A binder for this site on the peptidoglycan lytic exotransglycosylase of Plesiomonas shigelloides faced a mixed chemical problem. The helical surface presents positively charged side chains beside amides and aromatic rings, so a partner has to cover nonpolar atoms without stranding polar groups away from water. Mutants of a 73-residue helical minibinder were each compared with the parent, meaning the best design at that point. All structures, and all gains and losses in binding, were computed rather than measured.

Target sequence: MKKMQSWLGIAVVALVLAGCAGSQGSHRGPKPNYSSDVLSYRAKQYMPAIKKASRRYNVDEKLITALIQVESSFDPNAISRSNAIGLMQIKRDTAGREVFRVYKNSSGMPSKAYLLNPYNNIDTGTAYLSILRDRQLAGIRHPKSMRYAMMAAYSNGAGALLRSFHPDKKKAIQKINRMSPEQVYSYINQQHNDAQARRYIYKLTTVYNSI

Starting binder sequence: SKRERLAAMNRALDRQLQELMALAALIKAQRARPGSRSTPEGRRRHRELRRRYDALDAEQDAIEREIDRIKAE

Folding the sequences together gives this model.
Amino acid sequence: MKKMQSWLGIAVVALVLAGCAGSQGSHRGPKPNYSSDVLSYRAKQYMPAIKKASRRYNVDEKLITALIQVESSFDPNAISRSNAIGLMQIKRDTAGREVFRVYKNSSGMPSKAYLLNPYNNIDTGTAYLSILRDRQLAGIRHPKSMRYAMMAAYSNGAGALLRSFHPDKKKAIQKINRMSPEQVYSYINQQHNDAQARRYIYKLTTVYNSI
Amino acid sequence: SKRERLAAMNRALDRQLQELMALAALIKAQRARPGSRSTPEGRRRHRELRRRYDALDAEQDAIEREIDRIKAE
């Protein structure tokens, strides 16, 4: 946790969300099928919050939806033993604090009550995805490769992901960019140092492709 | 050692992931069959496969919690 915060703190100062001004939804991808059998019946009620967060942070709507399914099965009251909270299983002192620092110019962190609110939870988790994309994973060129990298980074941190490709961050990103998106997925699924991240990308991609 | 225990847990999780993927393929094949949703037999078979999937997924969640606990030592 402190290792992730240290990485985030170094990277965050310089980035502006360049994509937020002009996109007409192309960066947000096609609309998910909220009635898909792979989603909880609760998914449909959160469609407005997901669409709003997708537009606000220019994040793929299907990615947000699939992530909520894998993290909580759309249970807004889910709390893990490690204090991951709500729909997107956000930890207050890591992802939550980073979002407050970047988007709210605050040294604090979200309260548990704040993260138990479904709209705040989806907004915060989606903001964190945008931070991963725009700061820690900046330089990955192919949209599908970026999506796979974001999936793995959400699970185990961007540092662990990039080190699986190469010890040097710039060289890790260069290696990713020399691969097809399919090769990037396979590499993460087979070569990521943490079995948790290998399992996570499989589960998340499976849901993503089914909605 | 901590490193050896983590390696063993990672290998266990990898083995179980292969089983989960195989079971997911069986579920996909079963759902593609005529009557999988419309007959009592098809619905019963689907529920059986889903229960197996959920049990295996829960075992993997437990392995992940153990990995997290070892890392925190």
């Amino acid at each position: 946790m402190k290792k992730m915060q240290s990485w985030l703190g170094i990277a965050v100062v310089a980035l502006v969300l360049a994509g937020c001004a002009g996109s007409q939804g192309s960066h947000r991808g096609p609309k998910p099928n909220y009635s898909s059998d792979v989603l909880s019946y609760r998914a449909k009620q959160y469609m407005p919050a997901i669409k709003k967060a997708s537009r606000r942070y220019n994040v793929d709507e299907k990615l947000i939806t699939a992530l909520i399914q894998v993290e909580s099965s759309f249970d807004p009251n889910a709390i893990s033993r490690s204090n991951a909270i709500g729909l997107m299983q956000i930890k207050r002192d890591t992802a939550g604090r980073e979002v407050f620092r970047v988007y709210k110019n605050s040294s604090g962190m979200p309260s548990k009550a704040y993260l138990l609110n479904p709209y705040n939870n989806i907004d915060t988790g989606t903001a964190y995805l945008s931070i991963l994309r725009d700061r820690q994973l900046a330089g990955i060129r192919h949209p599908k490769s970026m999506r796979y990298a974001m999936m793995a980074a959400y699970s185990n941190g961007a540092g662990a992901l990039l080190r699986s490709f190469h010890p040097d961050k710039k060289k890790a990103i260069q290696k990713i960019n020399r691969m097809s998106p399919e090769q990037v997925y396979s590499y993460i699924n087979q070569q990521h140092n943490d079995a948790q991240a290998r399992r996570y990308i499989y589960k998340l991609t499976t849901v993503y492709n089914s909605i | 050692s901590k490193r050896e225990r983590l390696a063993a847990m990672n290998r266990a999780l990898d083995r179980q992931l292969q089983e989960l993927m195989a079971l997911a393929a069986l579920i996909k094949a079963q759902r593609a069959r005529p009557g999988s949703r419309s007959t009592p037999e098809g619905r019963r078979r689907h529920r059986e496969l889903r229960r197996r999937y959920d049990a295996l997924d829960a075992e993997q969640d437990a392995i992940e919690r153990e990995i997290d606990r070892i890392k925190a030592e």

## E64H

Versus the parent, the E64H mutant was predicted to be the weaker binder. Glu64, on binder helix 2, had rested against target Gln196 and formed a salt bridge with target Arg199. The mutant could not be placed reliably, plausibly because a mostly neutral histidine cannot replace that charge pairing.

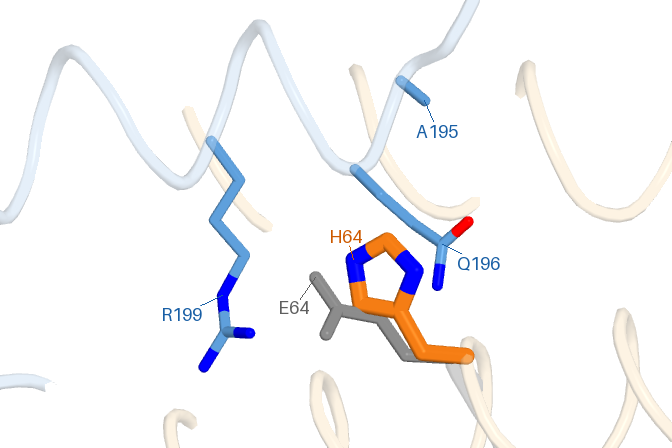
E64H overlaid on the parent's pose, with the old side chain gray, the new one orange, and target Ala195, Gln196 and Arg199 blue. Throughout, dashed lines are the polar contacts of just the one model drawn; only those that persist from model to model count as bonds in the text.

## M21Q+S38T

With M21Q+S38T, binding was expected to be far better, and this mutant became the parent. Gln21 on binder helix 1 lay against target Tyr202, as methionine had, while loop residue 38 made no lasting contact in either form. The pose shifted: binder Tyr53 and Glu64 gained hydrogen bonds to target Tyr202 and Gln196, respectively, and binder Asp57 lost its salt bridge to target Lys203. This comparison alone could not apportion credit between the swaps.

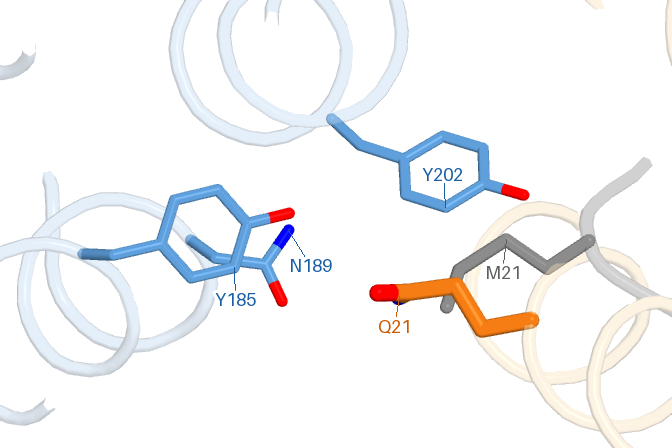
M21Q with target Tyr185, Asn189 and Tyr202.

## Y53Q

For the binder carrying Y53Q, modelled association was strongly disfavored relative to the parent. Tyr53 on helix 2 had hydrogen-bonded to target Tyr202, and no dependable pose emerged without it. Glutamine can also form hydrogen bonds, but probably lacked the ring's reach and rigidity.

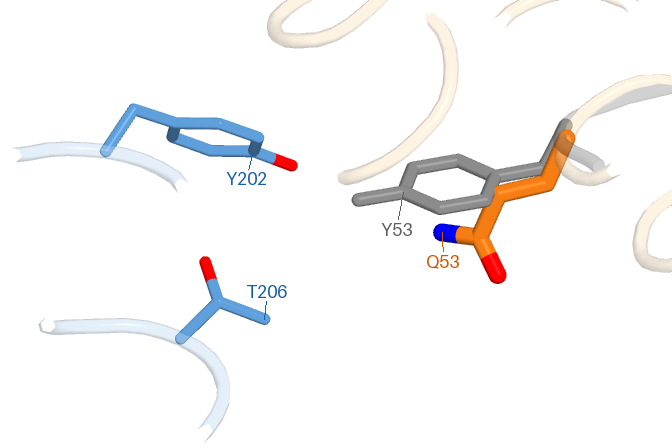
Y53Q overlaid on the parent's pose, with target Tyr202 and Thr206.

## E64L

With the parent as the baseline, E64L sharply lowered predicted affinity. Binder Glu64 had supplied a hydrogen bond to target Gln196 and a salt bridge to target Arg199. Leucine can form neither, which may explain why the mutant's placement was uncertain.

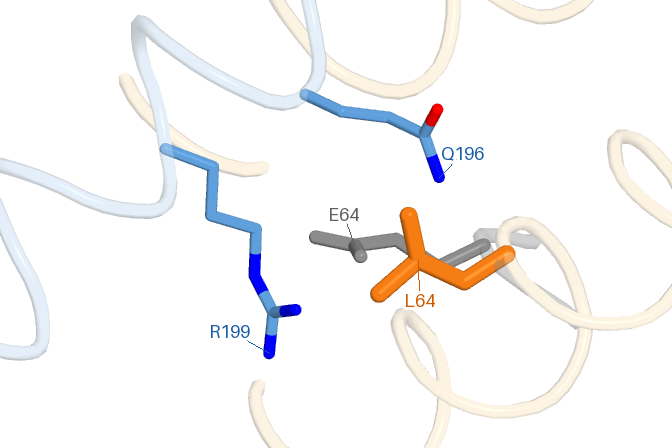
E64L overlaid on the parent's pose, with target Gln196 and Arg199.

## Q21S

Q21S yielded a much looser binder in the predictions. Binder Gln21 had leaned on target Tyr202, whereas the serine mutant had no well-defined pose. Serine was probably too short to reach the ring, suggesting that polarity alone was insufficient here.

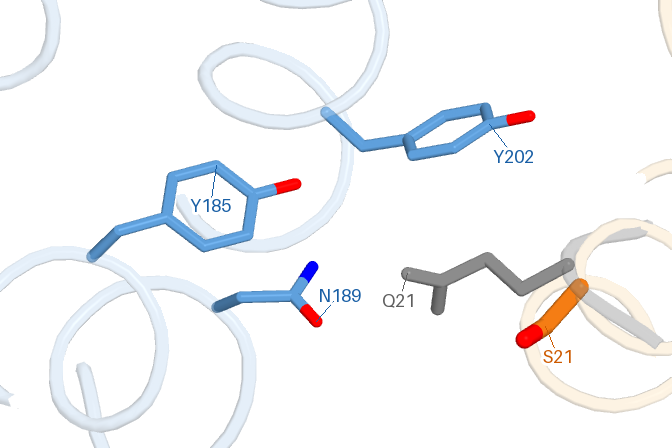
Q21S overlaid on the parent's pose, with target Tyr185, Asn189 and Tyr202.

## I67H

Against the parent, I67H was predicted to be much the weaker binder. Ile67 on helix 2 had sat against target Gln196, and histidine hydrogen-bonded to it instead. However, the pose shifted, and Gln196 lost its contact with binder Leu13 and its hydrogen bonds to binder Glu64 and Lys71. The new bond apparently did not repay those losses.

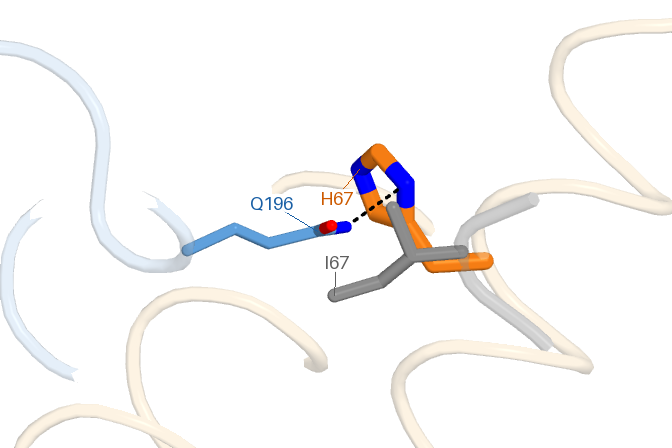
I67H with target Gln196, the parent overlaid on the mutant's pose.

## L20Y

With L20Y, binding was expected to be far poorer. Leu20 on binder helix 1 had contacted target Tyr202, and the mutant could not be positioned with confidence. A bulky, rigid ring may have crowded the target's tyrosine.

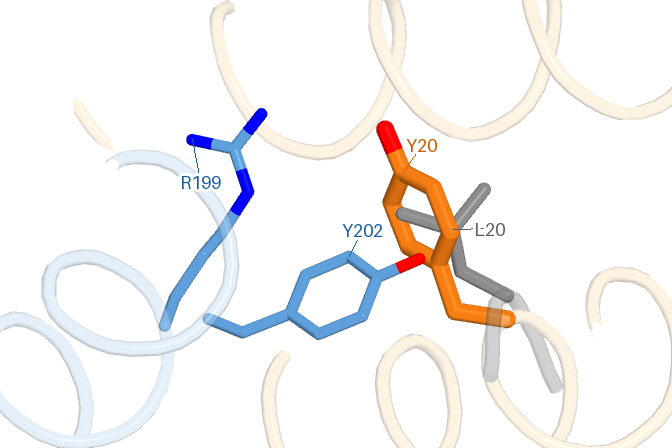
L20Y overlaid on the parent's pose, with target Arg199 and Tyr202.

## L17F

For the L17F mutant, computed association was strongly disfavored. Like leucine, Phe17 on binder helix 1 touched target Arg198, Arg199 and Tyr202. The pose moved, however, separating binder Leu20 from Tyr202 and breaking the hydrogen bond from binder Glu64 to target Gln196. The larger side chain seemed to fit only at its neighbors' expense.

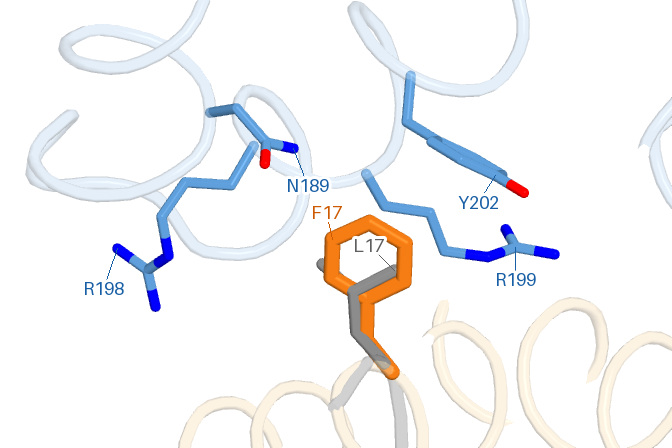
L17F with target Asn189, Arg198, Arg199 and Tyr202, the parent overlaid on the mutant's pose.

## Q16S

Relative to the parent, Q16S raised predicted affinity and was carried forward. Neither side chain at this helix 1 position engaged the target consistently. The pose shifted, with loss of binder Glu64's hydrogen bond to target Gln196 and of a salt bridge between binder Asp61 and target Lys203. The contacts did not explain the gain.

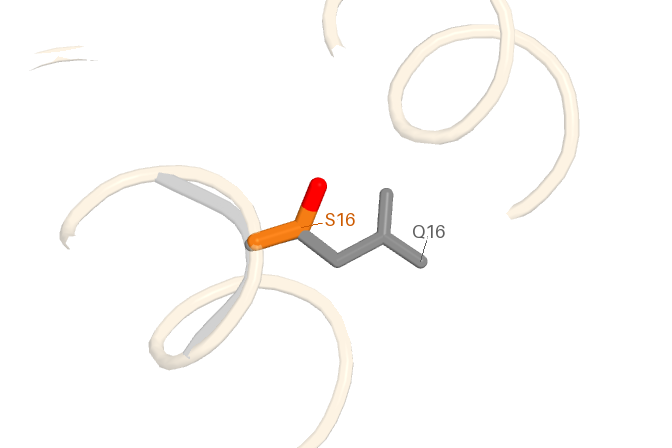
Q16S, with no target residue near enough to draw.

## Q21M

Q21M, which restored the starting residue, yielded a looser modelled binder. In this parent, Gln21 both touched target Tyr202 and hydrogen-bonded to target Asn189. Methionine touched both residues without that bond, and the hydrogen bond from binder Tyr53 to Tyr202 also disappeared. This single swap suggested that glutamine's amide contributed in its own right.

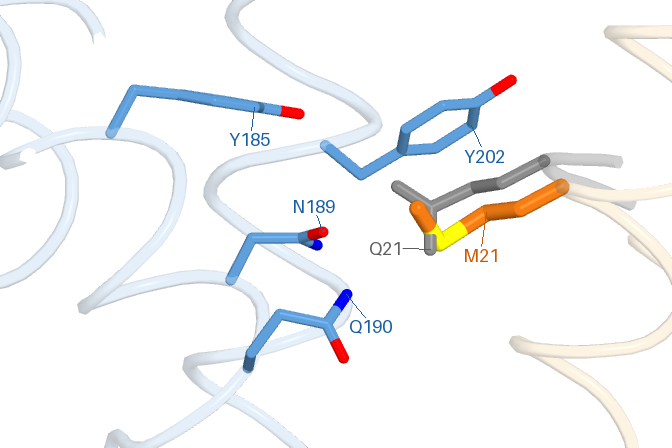
Q21M with target Tyr185, Asn189, Gln190 and Tyr202.

## L17M

Versus the parent, L17M was predicted to bind more weakly. Binder Leu17 had spanned target Arg198, Arg199 and Tyr202, but methionine retained only Arg199. In the shifted pose, binder Gln21 and Tyr53 lost their hydrogen bonds, and binder Ile67 left target Gln196. A flexible, unbranched chain probably filled the space less well.

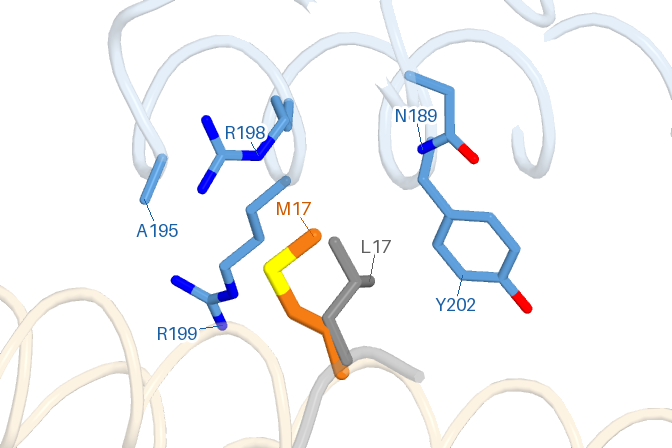
L17M with target Asn189, Ala195, Arg198, Arg199 and Tyr202.

## E64M

With E64M, much poorer binding was expected. Binder Glu64 had lain along target Gln196 and Arg199, pairing with the arginine's charge, and the mutant had no reliable pose. Methionine offers similar reach without charge, so together with histidine and leucine it pointed to a need for the carboxylate.

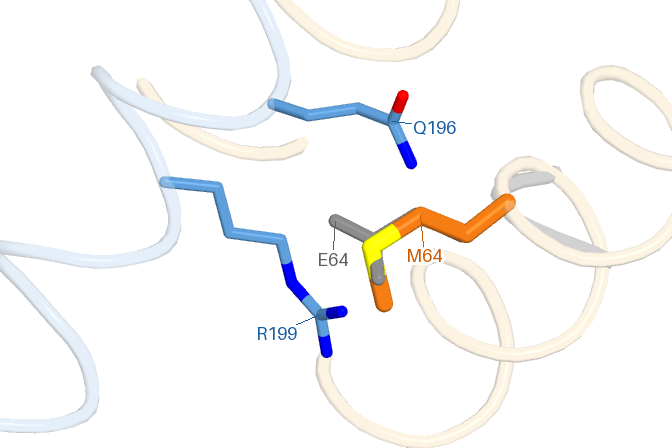
E64M overlaid on the parent's pose, with target Gln196 and Arg199.

## L17A

For the binder carrying L17A, predicted association was disfavored. Alanine kept none of leucine's contacts with target Arg198, Arg199 and Tyr202, and the hydrogen bonds from binder Gln21 and Tyr53 were again lost. Leucine's packing may therefore have supported the polar contacts around it.

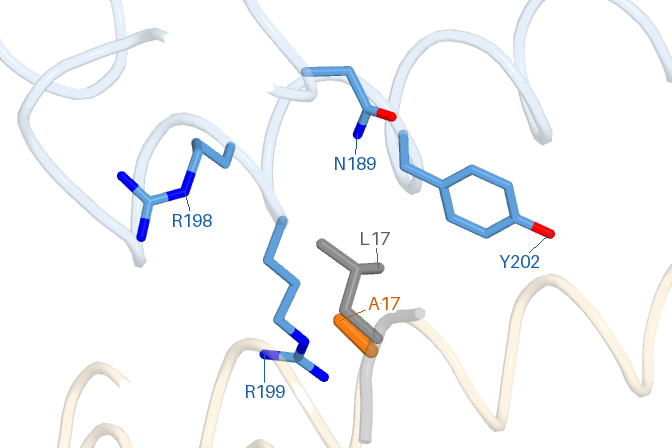
L17A with target Asn189, Arg198, Arg199 and Tyr202.

## A24M+A72Y

Compared with the parent, A24M+A72Y greatly lowered computed affinity. Residue 24 on binder helix 1 only grazed target Tyr202 before and after, while Tyr72 on helix 2 reached target Ser82, where alanine had made no lasting contact. The pose shifted and binder Tyr53 lost its hydrogen bond to Tyr202. Neither swap could be blamed individually.

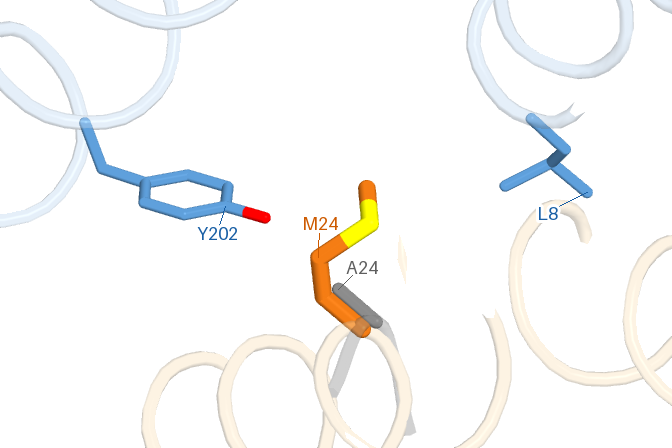
A24M with target Leu8 and Tyr202, the parent overlaid on the mutant's pose.

## L20Q

L20Q yielded a tighter predicted binder and was carried forward. Binder Gln20 lay against target Tyr202, as leucine had, in a shifted pose. A slim polar side chain may suit this spot better than leucine or bulky tyrosine, although the contacts did not reveal why.

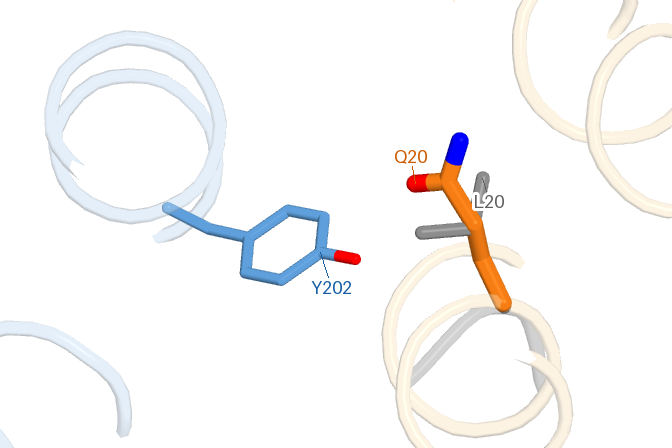
L20Q with target Tyr202.

## S16N

Versus the parent, S16N was predicted to be a far weaker binder. Neither serine nor asparagine at binder position 16 held a stable target contact, yet the mutant adopted a different pose. Direct contacts again left the effect of this position unexplained.

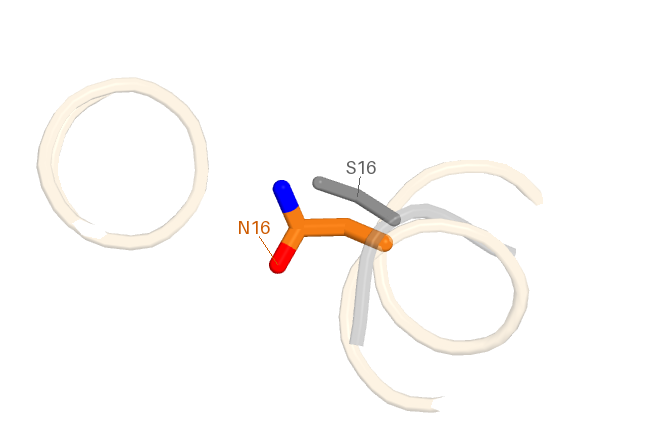
S16N, with the parent overlaid on the mutant's pose and no target residue near enough to draw.

## Final design and target preferences

The best design carried Q16S+L20Q+M21Q+S38T. It was predicted to bind far better than the starting design, and its interface was modelled with confidence.

Final binder sequence: SKRERLAAMNRALDRSLQEQQALAALIKAQRARPGSRTTPEGRRRHRELRRRYDALDAEQDAIEREIDRIKAE

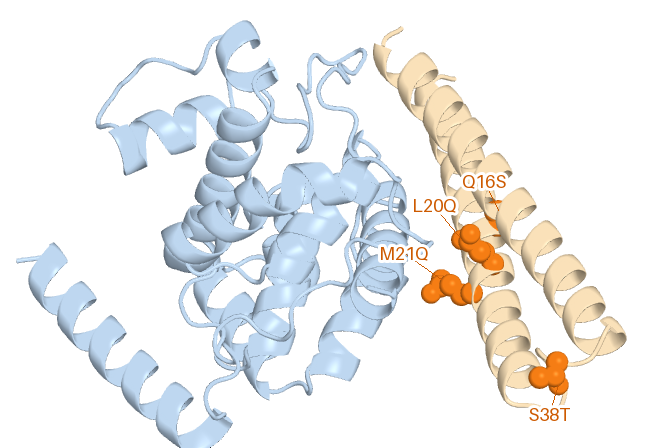
The final complex, with the target pale blue, the binder pale orange and side chains that differ from the start as orange spheres.

The predictions favored a binder that surrounded target Arg199 and Tyr202. On binder helix 2, Asp57, Asp61 and Glu64 formed salt bridges with Arg199, and Gln60 hydrogen-bonded to it. Of these, only Glu64 was varied, and it outranked every replacement. On helix 1, branched, medium-sized Leu17 fitted against target Arg198, Arg199 and Tyr202. Around Tyr202, the preferred binder residues were glutamines at 20 and 21 and a hydrogen-bonding tyrosine at 53. Untested binder residues completed the interface: Asp14 paired with target Arg198, Asn10 met target Ala195, and Leu13 covered target Ala195 and Gln196.

The predictions disfavored removing the charge at binder position 64, replacing Leu17 with a larger, smaller or unbranched side chain, and placing tyrosine at 20, serine or methionine at 21, glutamine at 53 or histidine at 67. They also weighed against enlarging 24 and 72 together. At position 16, outside the direct contacts, they favored serine over either amide.